# A nanobody against a Campylobacter flagellin hook IN motif-containing protein

The target, a Campylobacter flagellin hook IN motif-containing protein (possibly one domain of it): TRFETGATVTSSGTASMTIKNYNGIEDFKFQDVVISTSVGTGLGALAEEINKYADKTGVRASFNVKSQTIGTLKAGVTAENFAINGVIIGKVEYSQGDQNGSLVAAINSKKDTTGVEASLGDDGRLILTSRDGRGIKVTG

The starting nanobody, numbered sequentially rather than by an antibody scheme: QVQLQESGGGLVQAGGSLRLSCVASGRTSSLENAVWFRQAPGKERKFVAAIFRSMTLYAESVKGRFTISRDNAKNTVHLQMNSLKPEDTAVYYCHSIDSKEDEDYWGKGTQVTVSS

The two are predicted to dock like this:
Amino acid sequence: TRFETGATVTSSGTASMTIKNYNGIEDFKFQDVVISTSVGTGLGALAEEINKYADKTGVRASFNVKSQTIGTLKAGVTAENFAINGVIIGKVEYSQGDQNGSLVAAINSKKDTTGVEASLGDDGRLILTSRDGRGIKVTG
Amino acid sequence: QVQLQESGGGLVQAGGSLRLSCVASGRTSSLENAVWFRQAPGKERKFVAAIFRSMTLYAESVKGRFTISRDNAKNTVHLQMNSLKPEDTAVYYCHSIDSKEDEDYWGKGTQVTVSS
Repeated sequence: TRFETGATVTSSGTASMTIKNYNGIEDFKFQDVVISTSVGTGLGALAEEINKYADKTGVRASFNVKSQTIGTLKAGVTAENFAINGVIIGKVEYSQGDQNGSLVAAINSKKDTTGVEASLGDDGRLILTSRDGRGIKVTG
Repeated sequence: QVQLQESGGGLVQAGGSLRLSCVASGRTSSLENAVWFRQAPGKERKFVAAIFRSMTLYAESVKGRFTISRDNAKNTVHLQMNSLKPEDTAVYYCHSIDSKEDEDYWGKGTQVTVSS
């Protein structure tokens, strides 16, 4: 099953952001932030950096790092090397739309390590959510 | 070259709503990183809202009232403006940054007028 994200975080690199003319006089440049799947990186870290100065700049940021299947999850079996953010989840047999809950439960058993929580959409799509805004990478 | 076109402005009574649209066209058009600014007569251009990949940013003066969103299929960014106030009266500009070419792209602007 192929995931298409509503937002993409590259595997490595930095993000740089400036609010032009934030006080009518000058620009405000934020500290560069690494975008990756590692703890403390990604759009969550960028949002945190922006929010650190919200009282001064009057600007606040939110993030929504998710990945989801294109359509209703078809029944299947994941590979033995199925992994999220480098953490092996392994072989999981699941029903259409994950009605038996096996895939969601397997992914969520590792969520404290991966930073990624699984859920099901109303239409039976599998939704992966990054709780702290680090990237989501699915392999296997 | 990327060309931007804003639409959706107009005259609305305080408390009303408007939905602004910014459509990018051109060979390598991208609204992955898009910004709305506004400029009231005689004032400096001010930041309103931005969408950067899956992150959204809002000026405190509009948070909770304005929502920025992106429709990648139509290469369009929207600014839903609810609970409009007279102080929201301004020309609203869409701005797209093409990170590949490091150039700023601006739209022509759309007038929003909020009457009391």

Every structure and binding effect described here was computed, not measured.

## CDR2 along the target's strand and helix

The first mutant, S54→L/T56→M in the binder's CDR2, came out ahead of the starting design in the prediction. Both positions kept their backbone-to-backbone hydrogen bonds, 54 with target N64 and 56 with target S62. L54 gave up serine's additional bond to N64 but packed against target L43, while M56 reached target F63. The pose shifted, bringing binder M55 onto L43 and drawing binder F52 away from target A15, L43 and L46. The added nonpolar packing may have helped, though neither replacement can be credited alone. This mutant became the parent, the design on which further replacements were made.

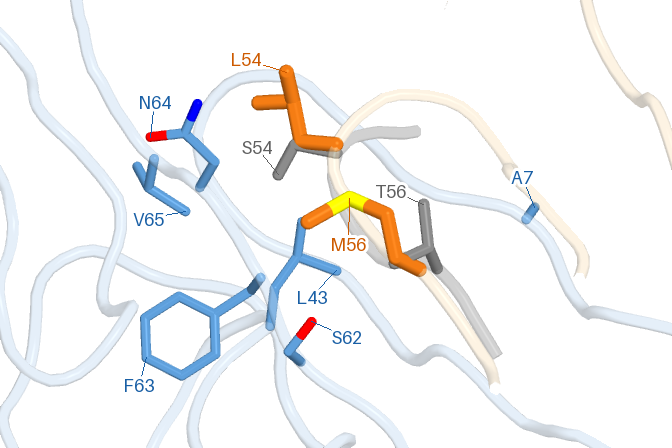
S54→L/T56→M near target L43, S62, F63 and N64, with old side chains gray, new ones orange and target residues blue. In every panel, a dashed line is a polar contact in that particular model; some don't hold up in repeat predictions, and the text doesn't count them.

With M55→T, also in CDR2, the modelled interaction got much weaker. M55 had lain against L43, L46 and A47 of the target's helix, and the mutant had no reliable pose. Short, polar threonine probably could not cover that hydrophobic surface.

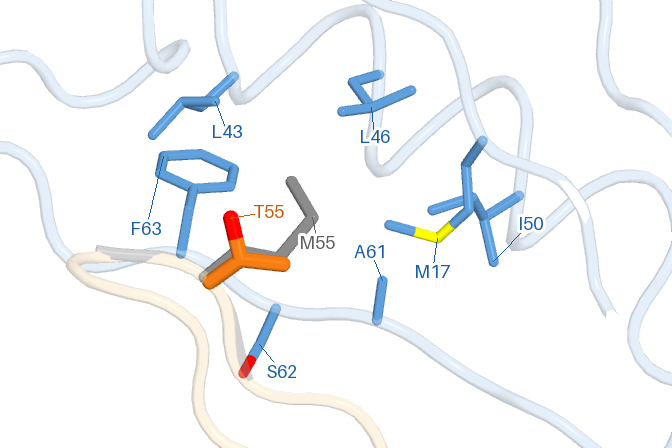
M55→T laid onto the parent's pose, near target L43, L46 and I50.

Y58→F left predicted binding about the same, and the parent was retained. Either residue at this CDR2 position bonded to target R60 through the backbone, which suggests that the tyrosine hydroxyl contributed little.

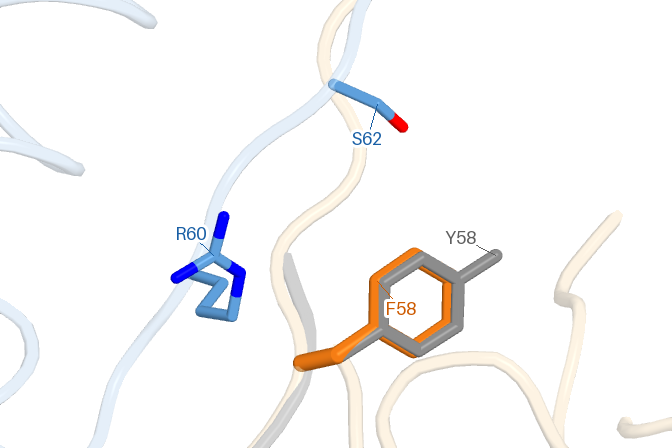
Y58→F beside target R60 and S62.

L54→V gave a far poorer predicted binder. Leucine had touched target L43 and hydrogen-bonded to N64, whereas the valine mutant could not be placed with confidence. Lost reach alone is an incomplete explanation, since the starting design had docked with a small serine here.

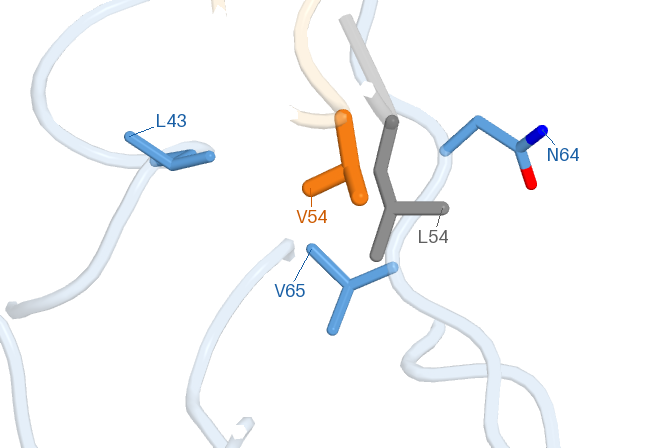
L54→V near target L43, N64 and V65.

The CDR2 pair A50→R/L54→Y fell far behind in the prediction. Binder A50 had made no steady target contact, while L54 had met L43 and N64. Both replacements added bulk, but without a dependable model of the complex their effects could not be separated.

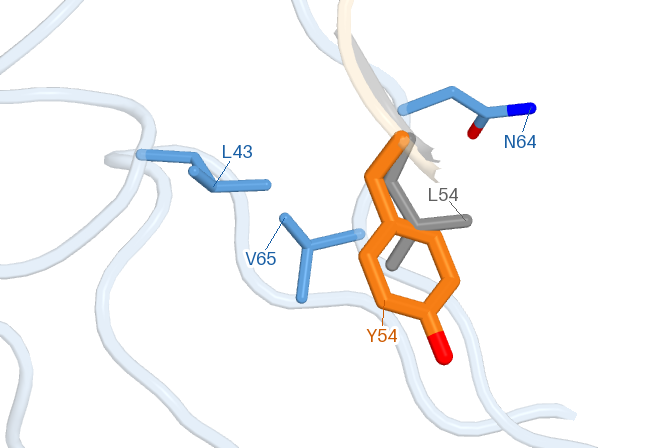
L54→Y laid onto the parent's pose, near target L43, N64 and V65.

V35→L/L54→I, spanning CDR1 and CDR2, underperformed badly in silico. Binder V35 had rested against target F3 and L54 against L43, and no convincing pose remained. Both replacements preserved hydrophobicity, so shape presumably mattered at one or both sites.

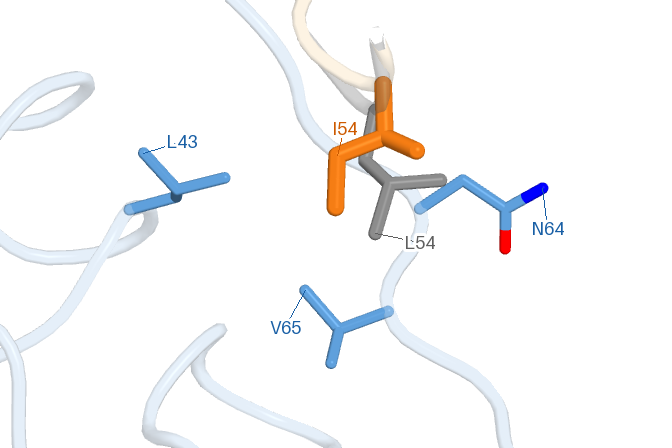
L54→I beside target L43, N64 and V65.

## Binder position 57 and its CDR2 neighbours

L54→Q/L57→W was expected to be a much weaker binder. L57 had sat among target M17, I50, V59 and A61, a hydrophobic patch where helix and strands meet. Tryptophan may have been too large for it, but glutamine also replaced the leucine touching target L43, and either could account for the uncertain pose.

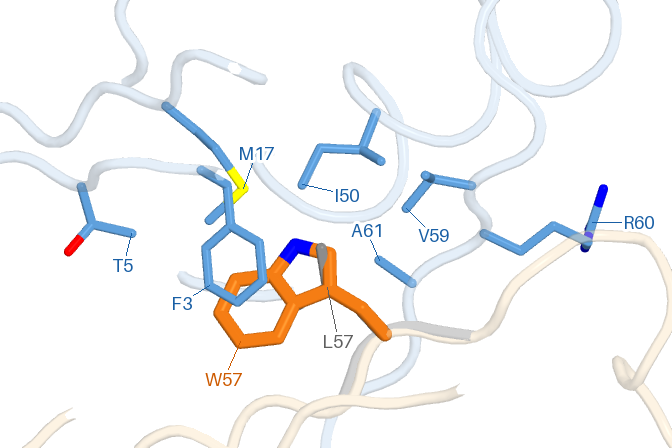
L57→W laid onto the parent's pose, among target M17, I50, V59 and A61.

For L57→E/Y58→F, the modelled interaction was far weaker, and no binding arrangement was well supported. Because Y58→F had been neutral alone, glutamate was the likely cause. Burying a carboxylate among the target's nonpolar side chains would strip it of water without providing a partner for its charge.

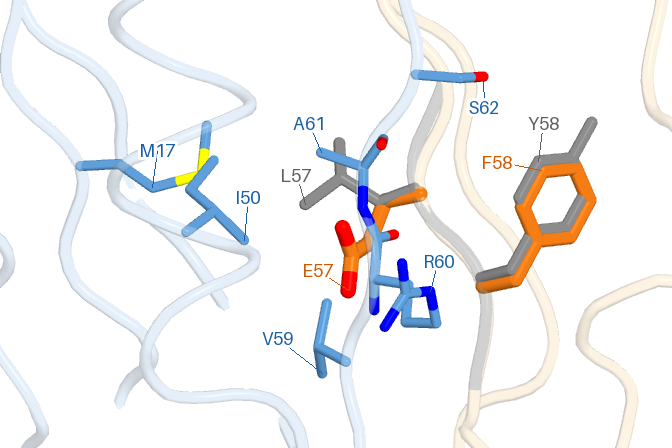
L57→E/Y58→F laid onto the parent's pose, near target M17, I50, V59 and R60.

M56→S/L57→Y came out well behind the parent in the prediction. M56 had bonded to target S62 and packed against F63, next to L57 in its hydrophobic patch, but the mutant's placement was unreliable. Serine offers little packing surface, and tyrosine may have crowded the patch.

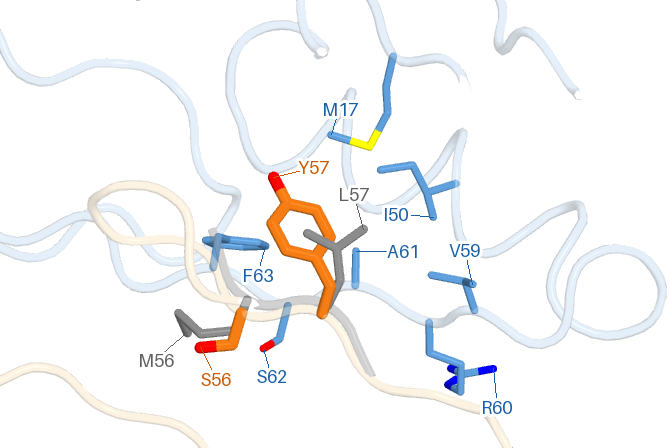
M56→S/L57→Y laid onto the parent's pose, near target I50, A61, S62 and F63.

A50→E/L57→S was a much poorer predicted binder, with no trustworthy pose. Serine would leave the space between target M17, I50, V59 and A61 largely unfilled. A charge also arrived at binder position 50, which had lacked steady contacts, so the loss cannot be assigned to serine alone.

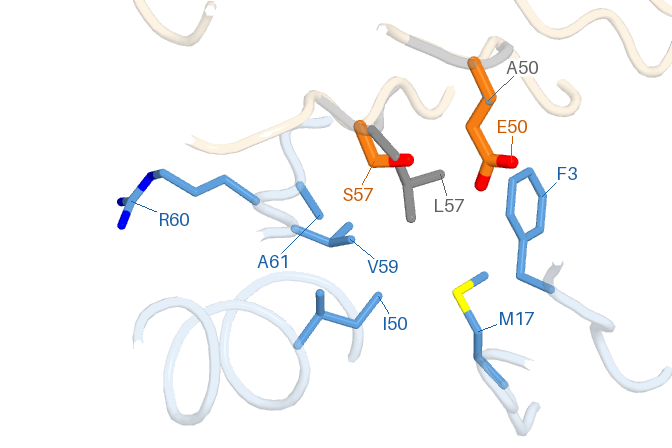
A50→E/L57→S laid onto the parent's pose, near target F3, M17, I50 and V59.

## Binder positions 54 and 55, by the target's helix and loop

L54→W/A59→G, both in CDR2, underperformed the parent in silico. W54 kept the contact with target L43 and the backbone bond to N64, and added packing against N64 and V65. Binder position 59 only grazed target G58, before and after. These contacts do not explain the decline, although glycine's flexibility could have contributed.

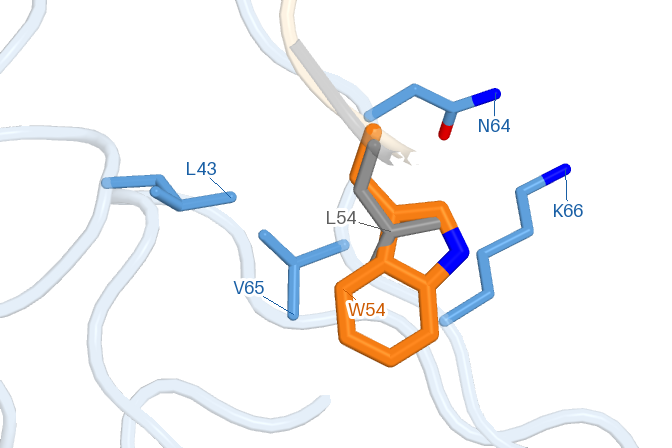
L54→W beside target L43, N64, V65 and K66.

With M55→L, the modelled interaction got stronger, and this mutant became the parent. L55 still packed against target L46 and A47, though both it and binder L54 lost touch with L43. Elsewhere, binder F52 gained contact with target M17, and binder L57 with target F3. Leucine is hydrophobic like methionine but less flexible, and it may have seated CDR2 better against the target's strands.

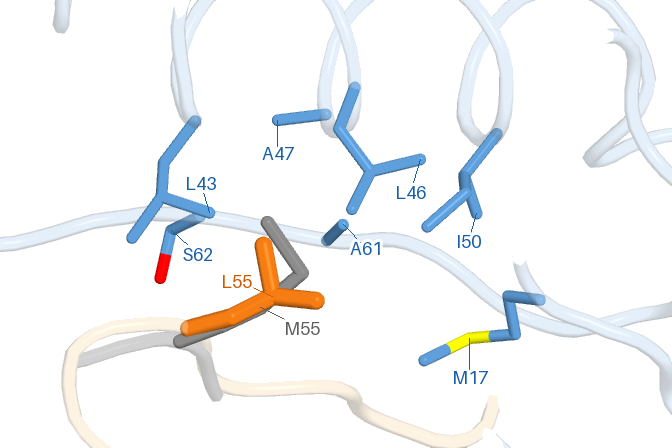
M55→L near target M17, L43, L46, A47 and I50.

L54→R was expected to bind far more weakly than this new parent. L54 had retained only its backbone bond to target N64, yet arginine left the complex without a credible pose. A positive charge near target L43 and K66 may have been unfavorable, though the parent's contacts do not establish this.

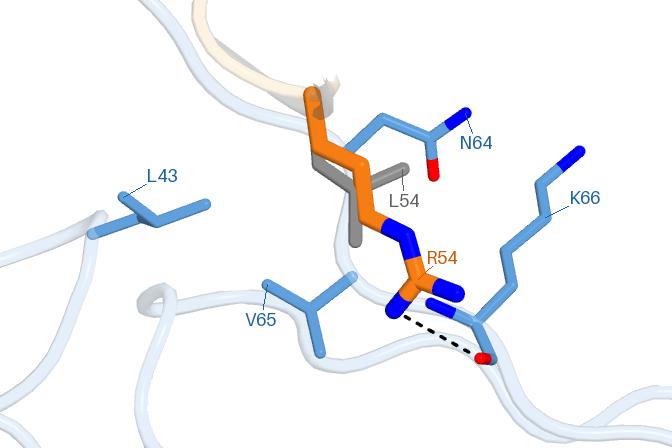
L54→R near target L43, N64, V65 and K66.

L55→D/L57→Y dropped far behind in the prediction and could not be docked confidently. L55 had covered target L46 and A47, and L57 had touched target F3, M17, I50, V59 and A61. A charge against the helix and a bulky ring in the adjoining patch were both plausible causes.

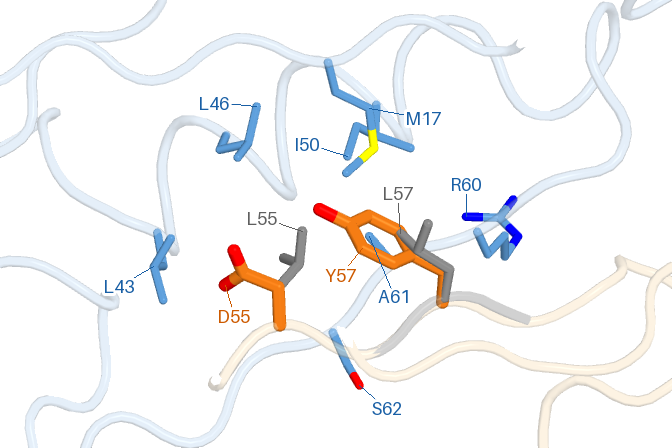
L55→D/L57→Y laid onto the parent's pose, near target M17, L46, I50 and A61.

## CDR2 from the helix to target R60

L55→H/Y58→K made a far poorer predicted binder, whose pose was unresolved. Histidine put a polar ring where leucine had met target L46 and A47. Lysine could in principle keep the backbone bond to target R60, but it brought a like charge near that arginine. Either replacement may have been costly.

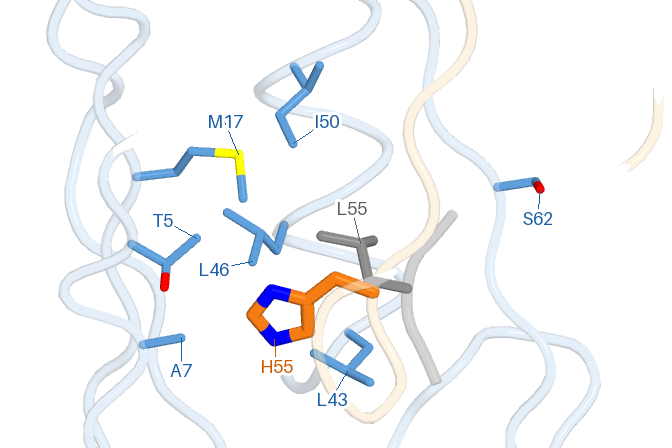
L55→H laid onto the parent's pose, near target M17, L43, L46 and I50.

The modelled interaction also weakened sharply with L55→W/Y58→N. The parent's packing against the target helix and its bond to R60 gave way to an uncertain placement. Tryptophan may have been too bulky at 55, although asparagine at 58 was not tested separately.

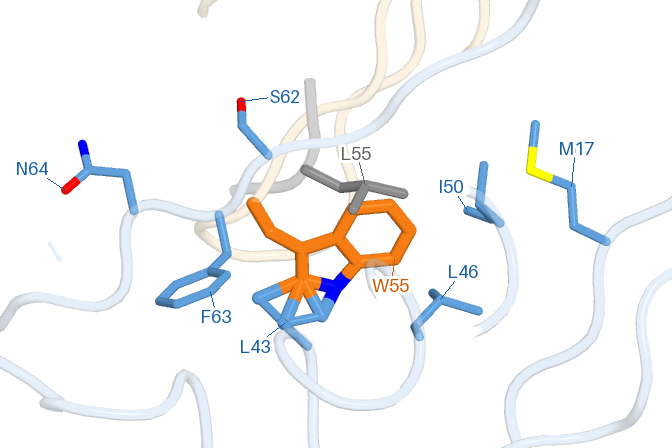
L55→W near target M17, L43, L46 and I50.

L54→I/L55→M underperformed heavily in silico. No reliable pose preserved the parent's bond to target N64 or its packing on L46 and A47. Restoring M55 made this mutant identical to the first one except for I54, and that earlier design had docked, which implicates isoleucine. Like valine, it branches close to the backbone and might disturb the bond to N64, though branching cannot explain the result with arginine.

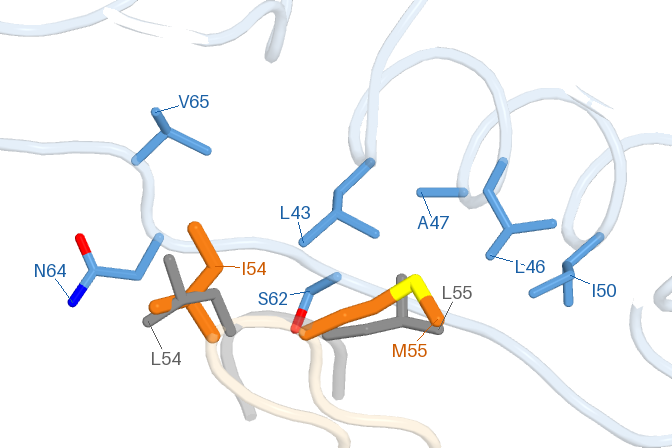
L54→I/L55→M near target L43, L46, A47 and N64.

R53→S/Y58→H, both in CDR2, came out ahead in the prediction and was kept. Binder R53 had made no steady contact, and S53 just brushed target T10. H58 kept tyrosine's backbone bond to target R60. Removing a long, charged side chain with no partner may have helped, but the contacts hardly changed and neither replacement was tested alone.

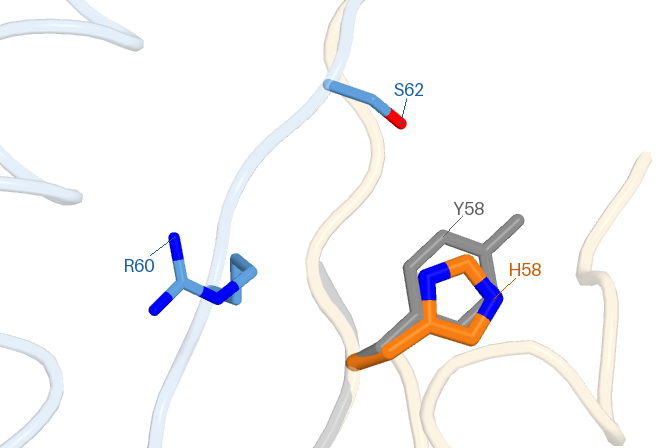
Y58→H beside target R60 and S62.

## The whole interface

That last mutant was the best design overall, carrying R53→S/S54→L/M55→L/T56→M/Y58→H relative to the start. It had a confidently modelled interface and was expected to be a far stronger binder than the starting nanobody.

Its sequence: QVQLQESGGGLVQAGGSLRLSCVASGRTSSLENAVWFRQAPGKERKFVAAIFSLLMLHAESVKGRFTISRDNAKNTVHLQMNSLKPEDTAVYYCHSIDSKEDEDYWGKGTQVTVSS

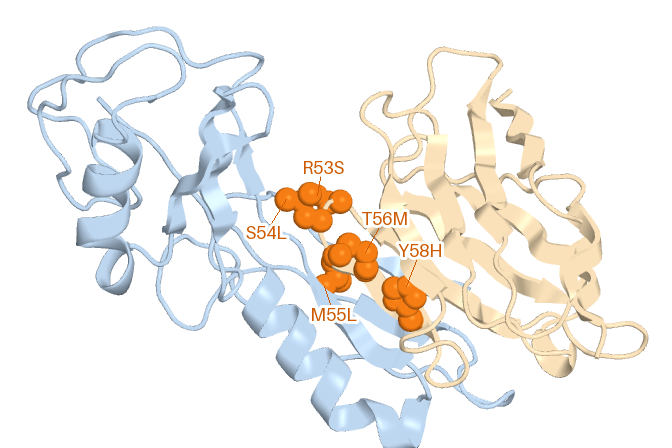
The final complex, with the target pale blue, the binder pale orange and side chains that differ from the start as orange spheres.

The predictions favor a binder whose backbone pairs with the edge of the target's strand and adjoining loops. In the final model, binder L54, M56, H58 and E60 bonded to target N64, S62, R60 and G58, respectively. Leucine at 54 with methionine at 56, which packed on target F63, was the preferred combination. Position 58 accepted tyrosine, phenylalanine or histidine, the last alongside serine at 53.

Beside this pairing, the predictions favor medium-sized aliphatic side chains: leucine at binder 55 against target L43, L46 and A47, and leucine at 57 against target F3, I50, V59 and A61. Binder V35, F37, F47 and F52 extended the packing around target T1, F3, T5, M17 and V59. Salt bridges joined framework E60 to target R60 and CDR3 D104 to target R2, while binder K63 remained near the like charge of R60. Of these supporting residues only V35 was varied, and never alone.

The predictions disfavor valine, isoleucine or arginine at 54 and threonine at 55. Other polar, charged or aromatic residues at 54, 55 and 57, and charges at 50, also look best avoided, although that evidence came from paired replacements.